The target, a response regulatory domain-containing protein from an unclassified Bosea, poses a problem of mixed chemistry. At the site in question, hydrophobic side chains sit among acidic and basic ones, mostly on loops and helices. An antibody Fv must cover the nonpolar surface while leaving nearby charges a partner or access to water.

Target sequence: MSSLVVLVVEDDAMIRMDVVSMIEDAGIEVVEASNADEAILLLESRPEITVVFTDIEMPGSMNGLKLAFAVRDRWPPVTIIIASGRIRPQPDEMPTDVTFLRKPYSEASVMEAVRRAA

Starting Fv: VH: QVQLQQSGPGLVKPSQTLSLTCAISGDSITSENVYWNWIRQSPSRGLEWLGRIKYLGLFANDYALSVKSRITINPDTSKNQFSLQLNSVTPEDTAVYYCARVYETKTSEDTIWGQGTLVTVSS VL: DIQMTQSPSSLSASVGDRVTITCRASQTIYSKLAWYQQKPGKAPKLLIYAASNLASGVPSRFSGSGSGTDFTLTISSLQPEDFATYYCQQDYVGSTFGQGTKVEIK

Here is the predicted structure of the unmutated complex.
């Protein structure tokens, strides 16, 4: 069984730092990205990534929902967690087998989502 | 250049559905990075955000908990407009209702508001 | 539900005075806070976004500060056209307005 490596995609540096700390404090390796383009590059270069934890809303070429569809298409074994505090797509409007996590985050809610992805 | 034009009845009876429409000119309802909001204002409660929709390749929404069981915001891409439906209204729903275009990250650009519609809920 | 509490509810000040309005969130909203000005009969106008950034066309006498739960709007030298009601708004989880602060010119 491979260890978990979580790619956290969040454009807000303070929110990203908080989420990364929650996951790392549980002994899980985290890779960070501040936008979808960075996330794609990391997925292409780091095959050990097993989970993508992305905010749904991000500036740049691709929002988090579009990123989630791209991950499902190009890296089907990778588990996807979509987080949002400002909008919620309908279940049939998200990629298959995606965990949705509503902000505000707690350590309990973040870790439940990450452990379920294992 | 972006303008929001509201329409809908100004008087609604208790227990009925409040229905308003916001027509968009100078922008598209499918523009990326913008929210399409409904906000209301009354003397007793001040400004109250009701909900919003956003196009992310498909439409997503978010509703205020206080009205979540009664509210629907629907896009109409063919008419470039969006609507508010609020079911089972009471006199406490009497307010001036605004639609608003709000940029996702709230950069240096102003928000754009509709002209406001006073809706009175009375028998 | 993130509650936003403004203080004071109203104030009176003279032209040239420094005015400070505060807004407190019931939990951290990081810097996801905006300030609006509303004059009678008009829709609100954005003044400050992301807690401290001045919106386009807003005079430099307006400034915002704070992060987390405690935020401040400052008008460094009050002008006659600044008579208005001011609102904070959080936009981290859903959206919530403060109850407003009415500023009256003596």

Numbering runs sequentially along each chain. Binder residues are labelled heavy-chain or light-chain, and all others belong to the target. Nothing here has been made or assayed, so every structure and binding effect is a prediction. Each candidate is compared with the parent, the best design up to that point.

## Candidate 1: light-chain Y30W

Light-chain Y30W is predicted to bind far more weakly. In the parent, this CDR-L1 tyrosine lies against Met14, Ile15 and Asp18 of a target helix and hydrogen-bonds to Asp18. Tryptophan is bulkier and lacks the hydroxyl, either of which could matter, but the candidate has no reliable pose to inspect.

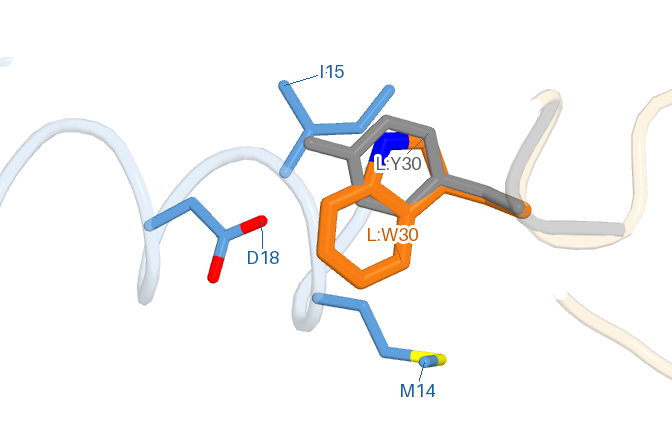
Light-chain Y30W is overlaid on the parent's pose, with the old side chain gray, the new one orange, and target Met14, Ile15 and Asp18 blue. Dashes in these pictures mark polar contacts in a single prediction; the text counts only contacts that most of the models share.

## Candidate 2: light-chain Y92D

Light-chain Y92D underperforms heavily in silico. The original CDR-L3 ring rests on Ile15, Lys103 and Pro104, while the aspartate variant cannot be placed with confidence. A short carboxylate probably covers this largely nonpolar patch poorly, despite the nearby lysine.

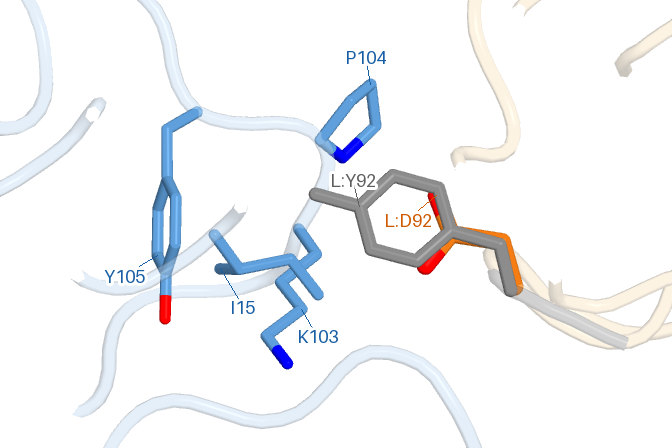
Light-chain Y92D is overlaid on the parent's pose beside Ile15, Lys103, Pro104 and Tyr105.

## Candidate 3: light-chain V93G/G94R

The light-chain pair V93G/G94R ranks worse. In the parent, light-chain Val93 contacts Lys103 and Pro104, and light-chain Gly94 forms a backbone hydrogen bond with Gly85. The candidate docks differently, its glycine grazing Ala13, Arg16 and Met17 and its arginine lying against Met17. Either change could have unseated CDR-L3.

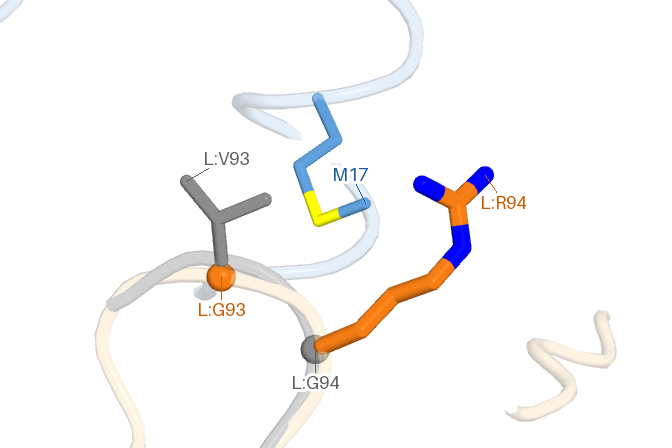
Light-chain V93G/G94R appears near Met17, with the parent overlaid on the new pose.

## Candidate 4: heavy-chain L56M and light-chain V93D

Combining heavy-chain L56M with light-chain V93D weakens predicted binding. The CDR-H2 leucine touches Ile56, Asn63, Leu65 and Ile87, and methionine keeps all but Ile87. The aspartate stays on Pro104 but exchanges the Lys103 contact for a salt bridge with Arg86. Lost packing may outweigh the new ion pair, though the two changes cannot be judged separately.

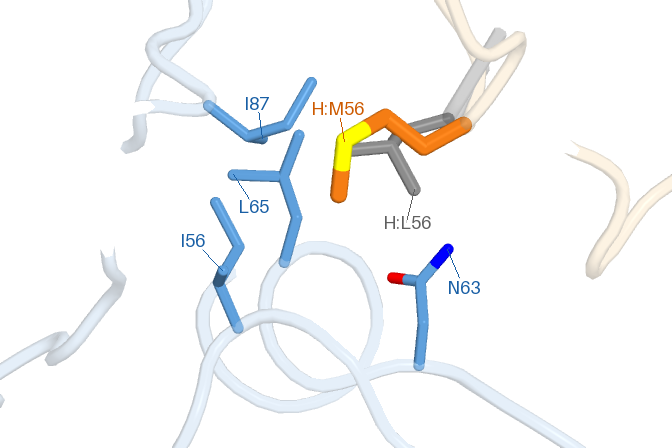
Heavy-chain L56M is shown among Ile56, Asn63, Leu65 and Ile87.

## Candidate 5: heavy-chain L58F

Heavy-chain L58F ranks about level with the parent. Phenylalanine keeps this CDR-H2 leucine's contacts with Leu65 and Glu93 and adds Pro89. Meanwhile, heavy-chain Lys54 leaves Ile87 and heavy-chain Leu56 leaves Ile56, so gains and losses may cancel.

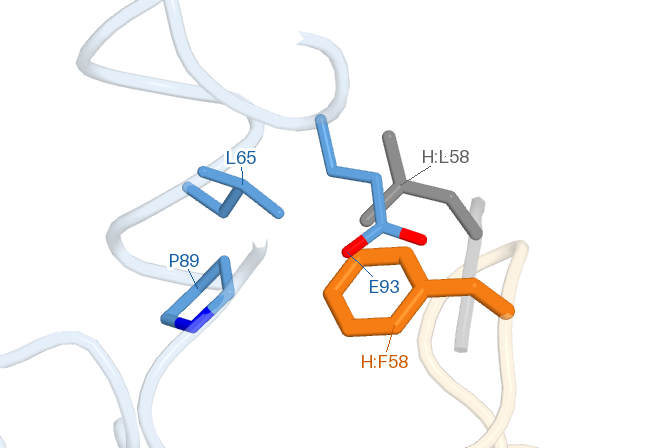
Heavy-chain L58F is shown with Leu65, Pro89 and Glu93.

## Candidate 6: heavy-chain L58V/N61Y

Heavy-chain L58V/N61Y outperforms the parent in silico. Valine retains Glu93 and trades Leu65 for Pro89. Tyrosine preserves the asparagine's backbone hydrogen bond with Arg88 and lays its side chain against Gln90. Backbone hydrogen bonds also appear from heavy-chain Leu56 to Asn63 and heavy-chain Tyr63 to Arg86. CDR-H2 may be better seated, although neither change can take sole credit. Both carry forward in the new parent.

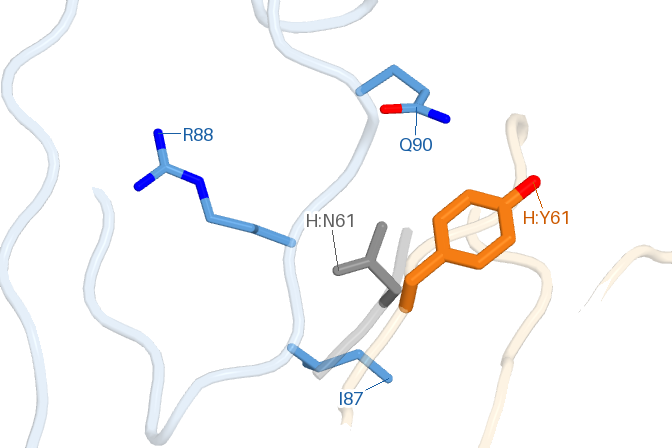
Heavy-chain N61Y is shown beside Ile87, Arg88 and Gln90.

## Candidate 7: heavy-chain Y103H

Predicted binding is essentially unchanged by heavy-chain Y103H. Neither ring at this CDR-H3 position makes lasting contact with the target. Heavy-chain Lys106 loses its salt bridge with Asp11 and its contact with Pro59, suggesting that these contribute little.

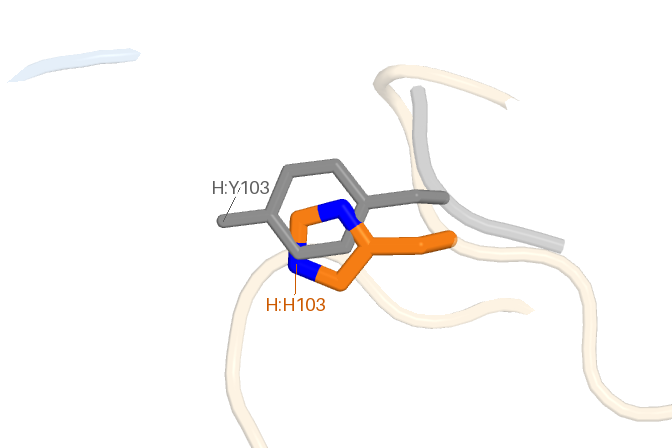
Heavy-chain Y103H is shown with no target residue close enough to draw.

## Candidate 8: heavy-chain E104Q

With heavy-chain E104Q, the ranking hardly moves. The CDR-H3 glutamate sits near the like charge of Glu57, whereas neutral glutamine hydrogen-bonds to Arg86. That exchange looks favorable, but Arg86 also loses its bonds to heavy-chain Asp62 and Tyr63, perhaps offsetting it.

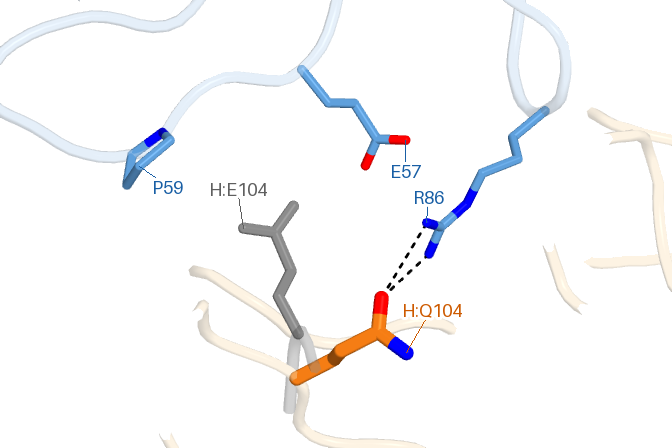
Heavy-chain E104Q is shown with Glu57, Pro59 and Arg86.

## Candidate 9: heavy-chain D110I

Heavy-chain D110I is predicted to bind more tightly. Neither side chain at this CDR-H3 position steadily touches the target, so direct contacts cannot explain the gain. Elsewhere, heavy-chain Tyr35 and Arg52 regain hydrogen bonds to Arg86, while heavy-chain Asp62 loses its salt bridge there and heavy-chain Tyr61 leaves Gln90. An indirect effect on loop shape is plausible. This candidate becomes the parent.

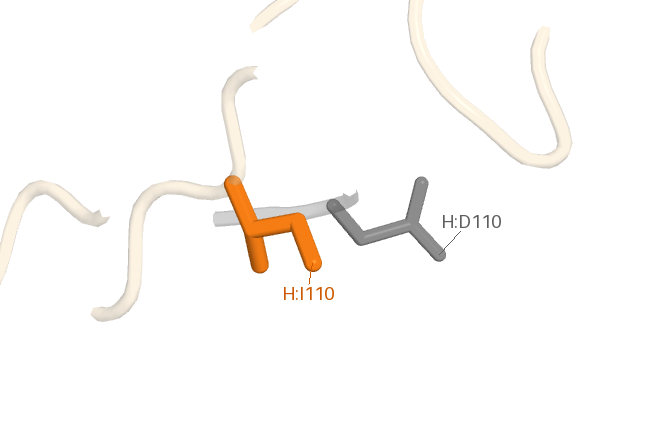
Heavy-chain D110I is shown with no target residue in drawing range.

## Candidate 10: light-chain D91V

Light-chain D91V underperforms in silico. The CDR-L3 aspartate forms a salt bridge with Arg86, while valine has no persistent target contact. Light-chain Asp1 pairs with the arginine instead, but apparently does not compensate for removing the original carboxylate.

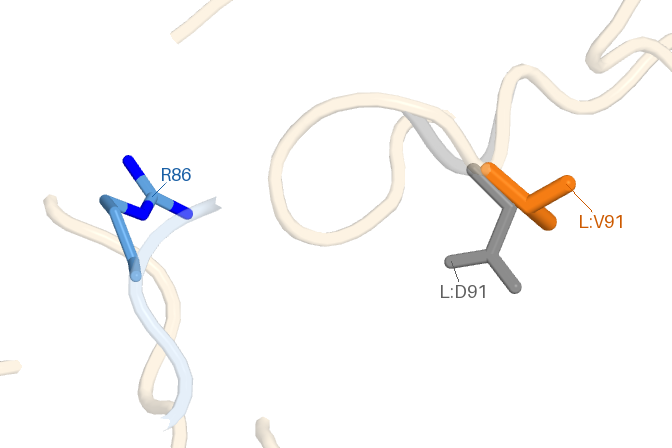
Light-chain D91V is shown beside Arg86.

## Candidate 11: heavy-chain L56Y

Heavy-chain L56Y ranks far worse. Tyrosine contacts Ile56, Asn63 and Ile87 just as leucine does, but the backbone hydrogen bond to Asn63 disappears, along with those from heavy-chain Tyr35 and Arg52 to Arg86. The rigid ring probably fits this space only by displacing its surroundings.

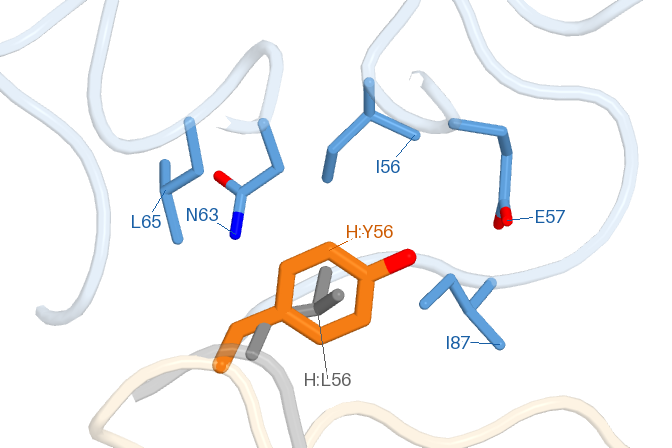
Heavy-chain L56Y is shown among Ile56, Glu57, Asn63, Leu65 and Ile87.

## Candidate 12: heavy-chain A60V/Y61D

Predicted binding falls sharply with heavy-chain A60V/Y61D. The parent's alanine nestles against Ile87, Arg88 and Pro89, while valine misses Arg88. Aspartate keeps the tyrosine's backbone bond to Arg88, but heavy-chain Leu56 loses its bond to Asn63. Crowding by valine, the new charge, or both may disturb CDR-H2.

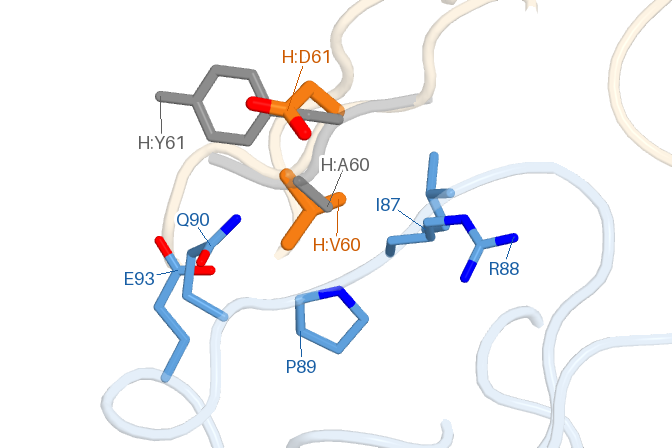
Heavy-chain A60V/Y61D is shown along Ile87, Arg88, Pro89, Gln90 and Glu93.

## Candidate 13: light-chain V93F

Light-chain V93F underperforms by a wide margin in silico. Phenylalanine keeps valine's contacts with Lys103 and Pro104 and extends to Gly85 and Arg102, while heavy-chain Arg52 loses its hydrogen bond to the Arg86 backbone. Touching more residues need not mean fitting better, and here the ring may crowd the target's loops.

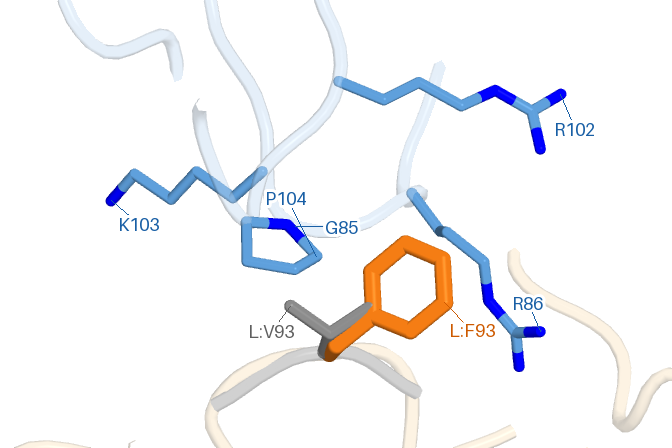
Light-chain V93F is shown with Gly85, Arg86, Arg102, Lys103 and Pro104.

## Candidate 14: heavy-chain Y35L

Heavy-chain Y35L ranks better. The CDR-H1 tyrosine presses against Glu57, Arg86 and Ile87 and hydrogen-bonds to the two charged residues, whereas leucine only brushes these positions. Heavy-chain Lys54 now packs against Glu57. Removing the ring may let the charged side chains settle more comfortably, but the contacts do not clearly account for the gain. The change is kept in the new parent.

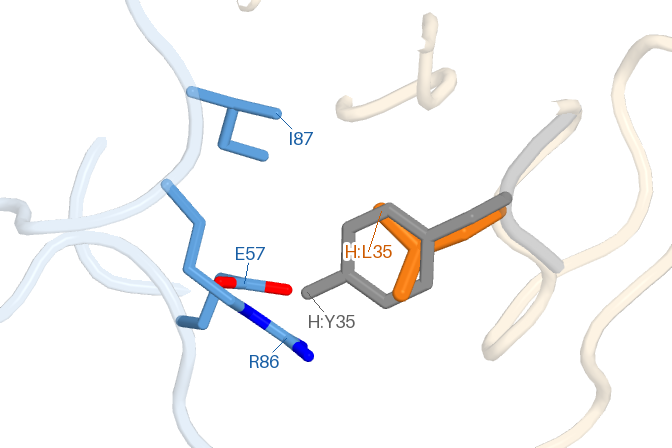
Heavy-chain Y35L is shown facing Glu57, Arg86 and Ile87.

## Candidate 15: light-chain G94R

On its own, light-chain G94R is predicted to bind more weakly. Arginine retains glycine's backbone hydrogen bond with Gly85 but brings a positive charge close to Arg102. Repulsion is a likely cause, and this change may also have contributed to the result for candidate 3.

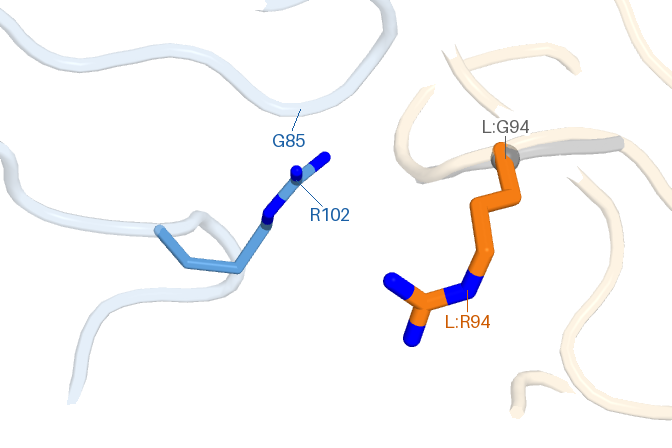
Light-chain G94R is shown near Gly85 and Arg102.

## Candidate 16: light-chain D91T/Y92L

Light-chain D91T/Y92L ranks worse than the parent. Threonine gives up the aspartate's salt bridge with Arg86, and leucine holds Lys103 and Pro104 but falls short of Ile15, which tyrosine reaches. Both losses echo earlier single changes at these positions, though their shares here are unknown.

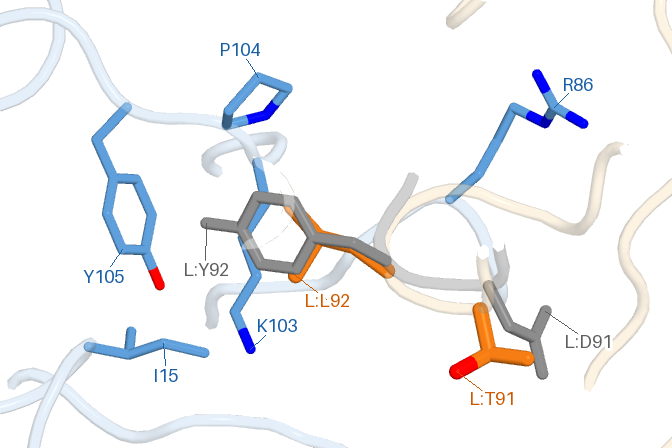
Light-chain D91T/Y92L is shown with Ile15, Arg86, Lys103, Pro104 and Tyr105.

## Candidate 17: light-chain G94T

Light-chain G94T performs on a par with the parent in silico and is not adopted. Threonine, like glycine, bonds to Gly85 through its backbone. The position evidently has room for a small neutral side chain, suggesting that arginine's difficulty lies in its charge or length.

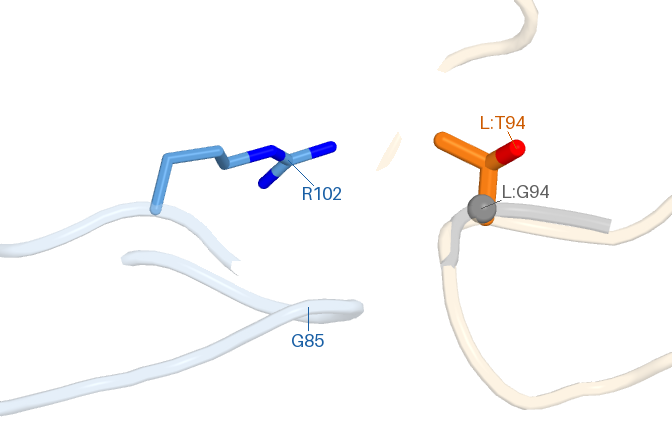
Light-chain G94T is shown near Gly85 and Arg102.

## What the predictions favor

The best design is candidate 14, which carries heavy-chain Y35L/L58V/N61Y/D110I and the original light chain. It ranks far better than the starting Fv, and its interface is modelled with confidence.

Final Fv: VH: QVQLQQSGPGLVKPSQTLSLTCAISGDSITSENVLWNWIRQSPSRGLEWLGRIKYLGVFAYDYALSVKSRITINPDTSKNQFSLQLNSVTPEDTAVYYCARVYETKTSEITIWGQGTLVTVSS VL: DIQMTQSPSSLSASVGDRVTITCRASQTIYSKLAWYQQKPGKAPKLLIYAASNLASGVPSRFSGSGSGTDFTLTISSLQPEDFATYYCQQDYVGSTFGQGTKVEIK

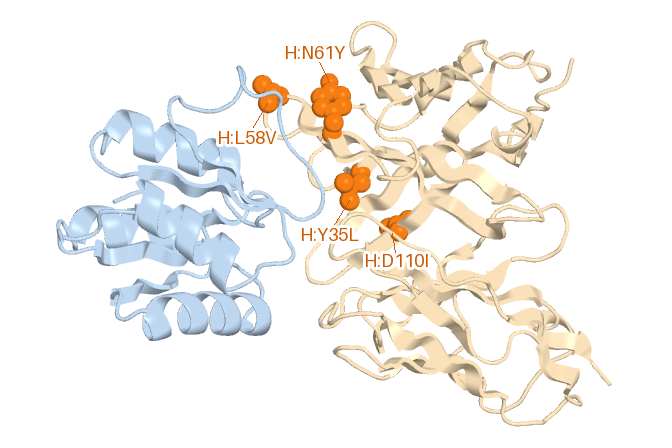
The final complex shows the target in pale blue, the binder in pale orange, and side chains that differ from the start as orange spheres.

On the light chain, the predictions favor tyrosine at position 30 against Met14, Ile15 and Asp18, and tyrosine at 92 across Ile15, Lys103 and Pro104. Light-chain position 91 is best left as an aspartate paired with Arg86, position 93 as a compact valine, and position 94 as a small neutral residue whose backbone meets Gly85.

On the heavy chain, they favor leucine at 56 among Ile56, Asn63 and Ile87, and a close fit along Ile87 to Pro89, supplied by alanine at 60 and the backbone of tyrosine at 61. Heavy-chain position 58 tolerates hydrophobic side chains of several sizes. Heavy-chain Lys54 and Asp62 complement Glu57 and Arg102 in the model, though neither is varied. Leucine is preferred to tyrosine at heavy-chain 35, and isoleucine to aspartate at heavy-chain 110, although neither makes firm contact.

The changes to avoid, according to these predictions, are large rings at heavy-chain 56 or light-chain 93, replacement of either contacting light-chain tyrosine, loss of the light-chain carboxylate facing Arg86, and a long cationic side chain beside Arg102.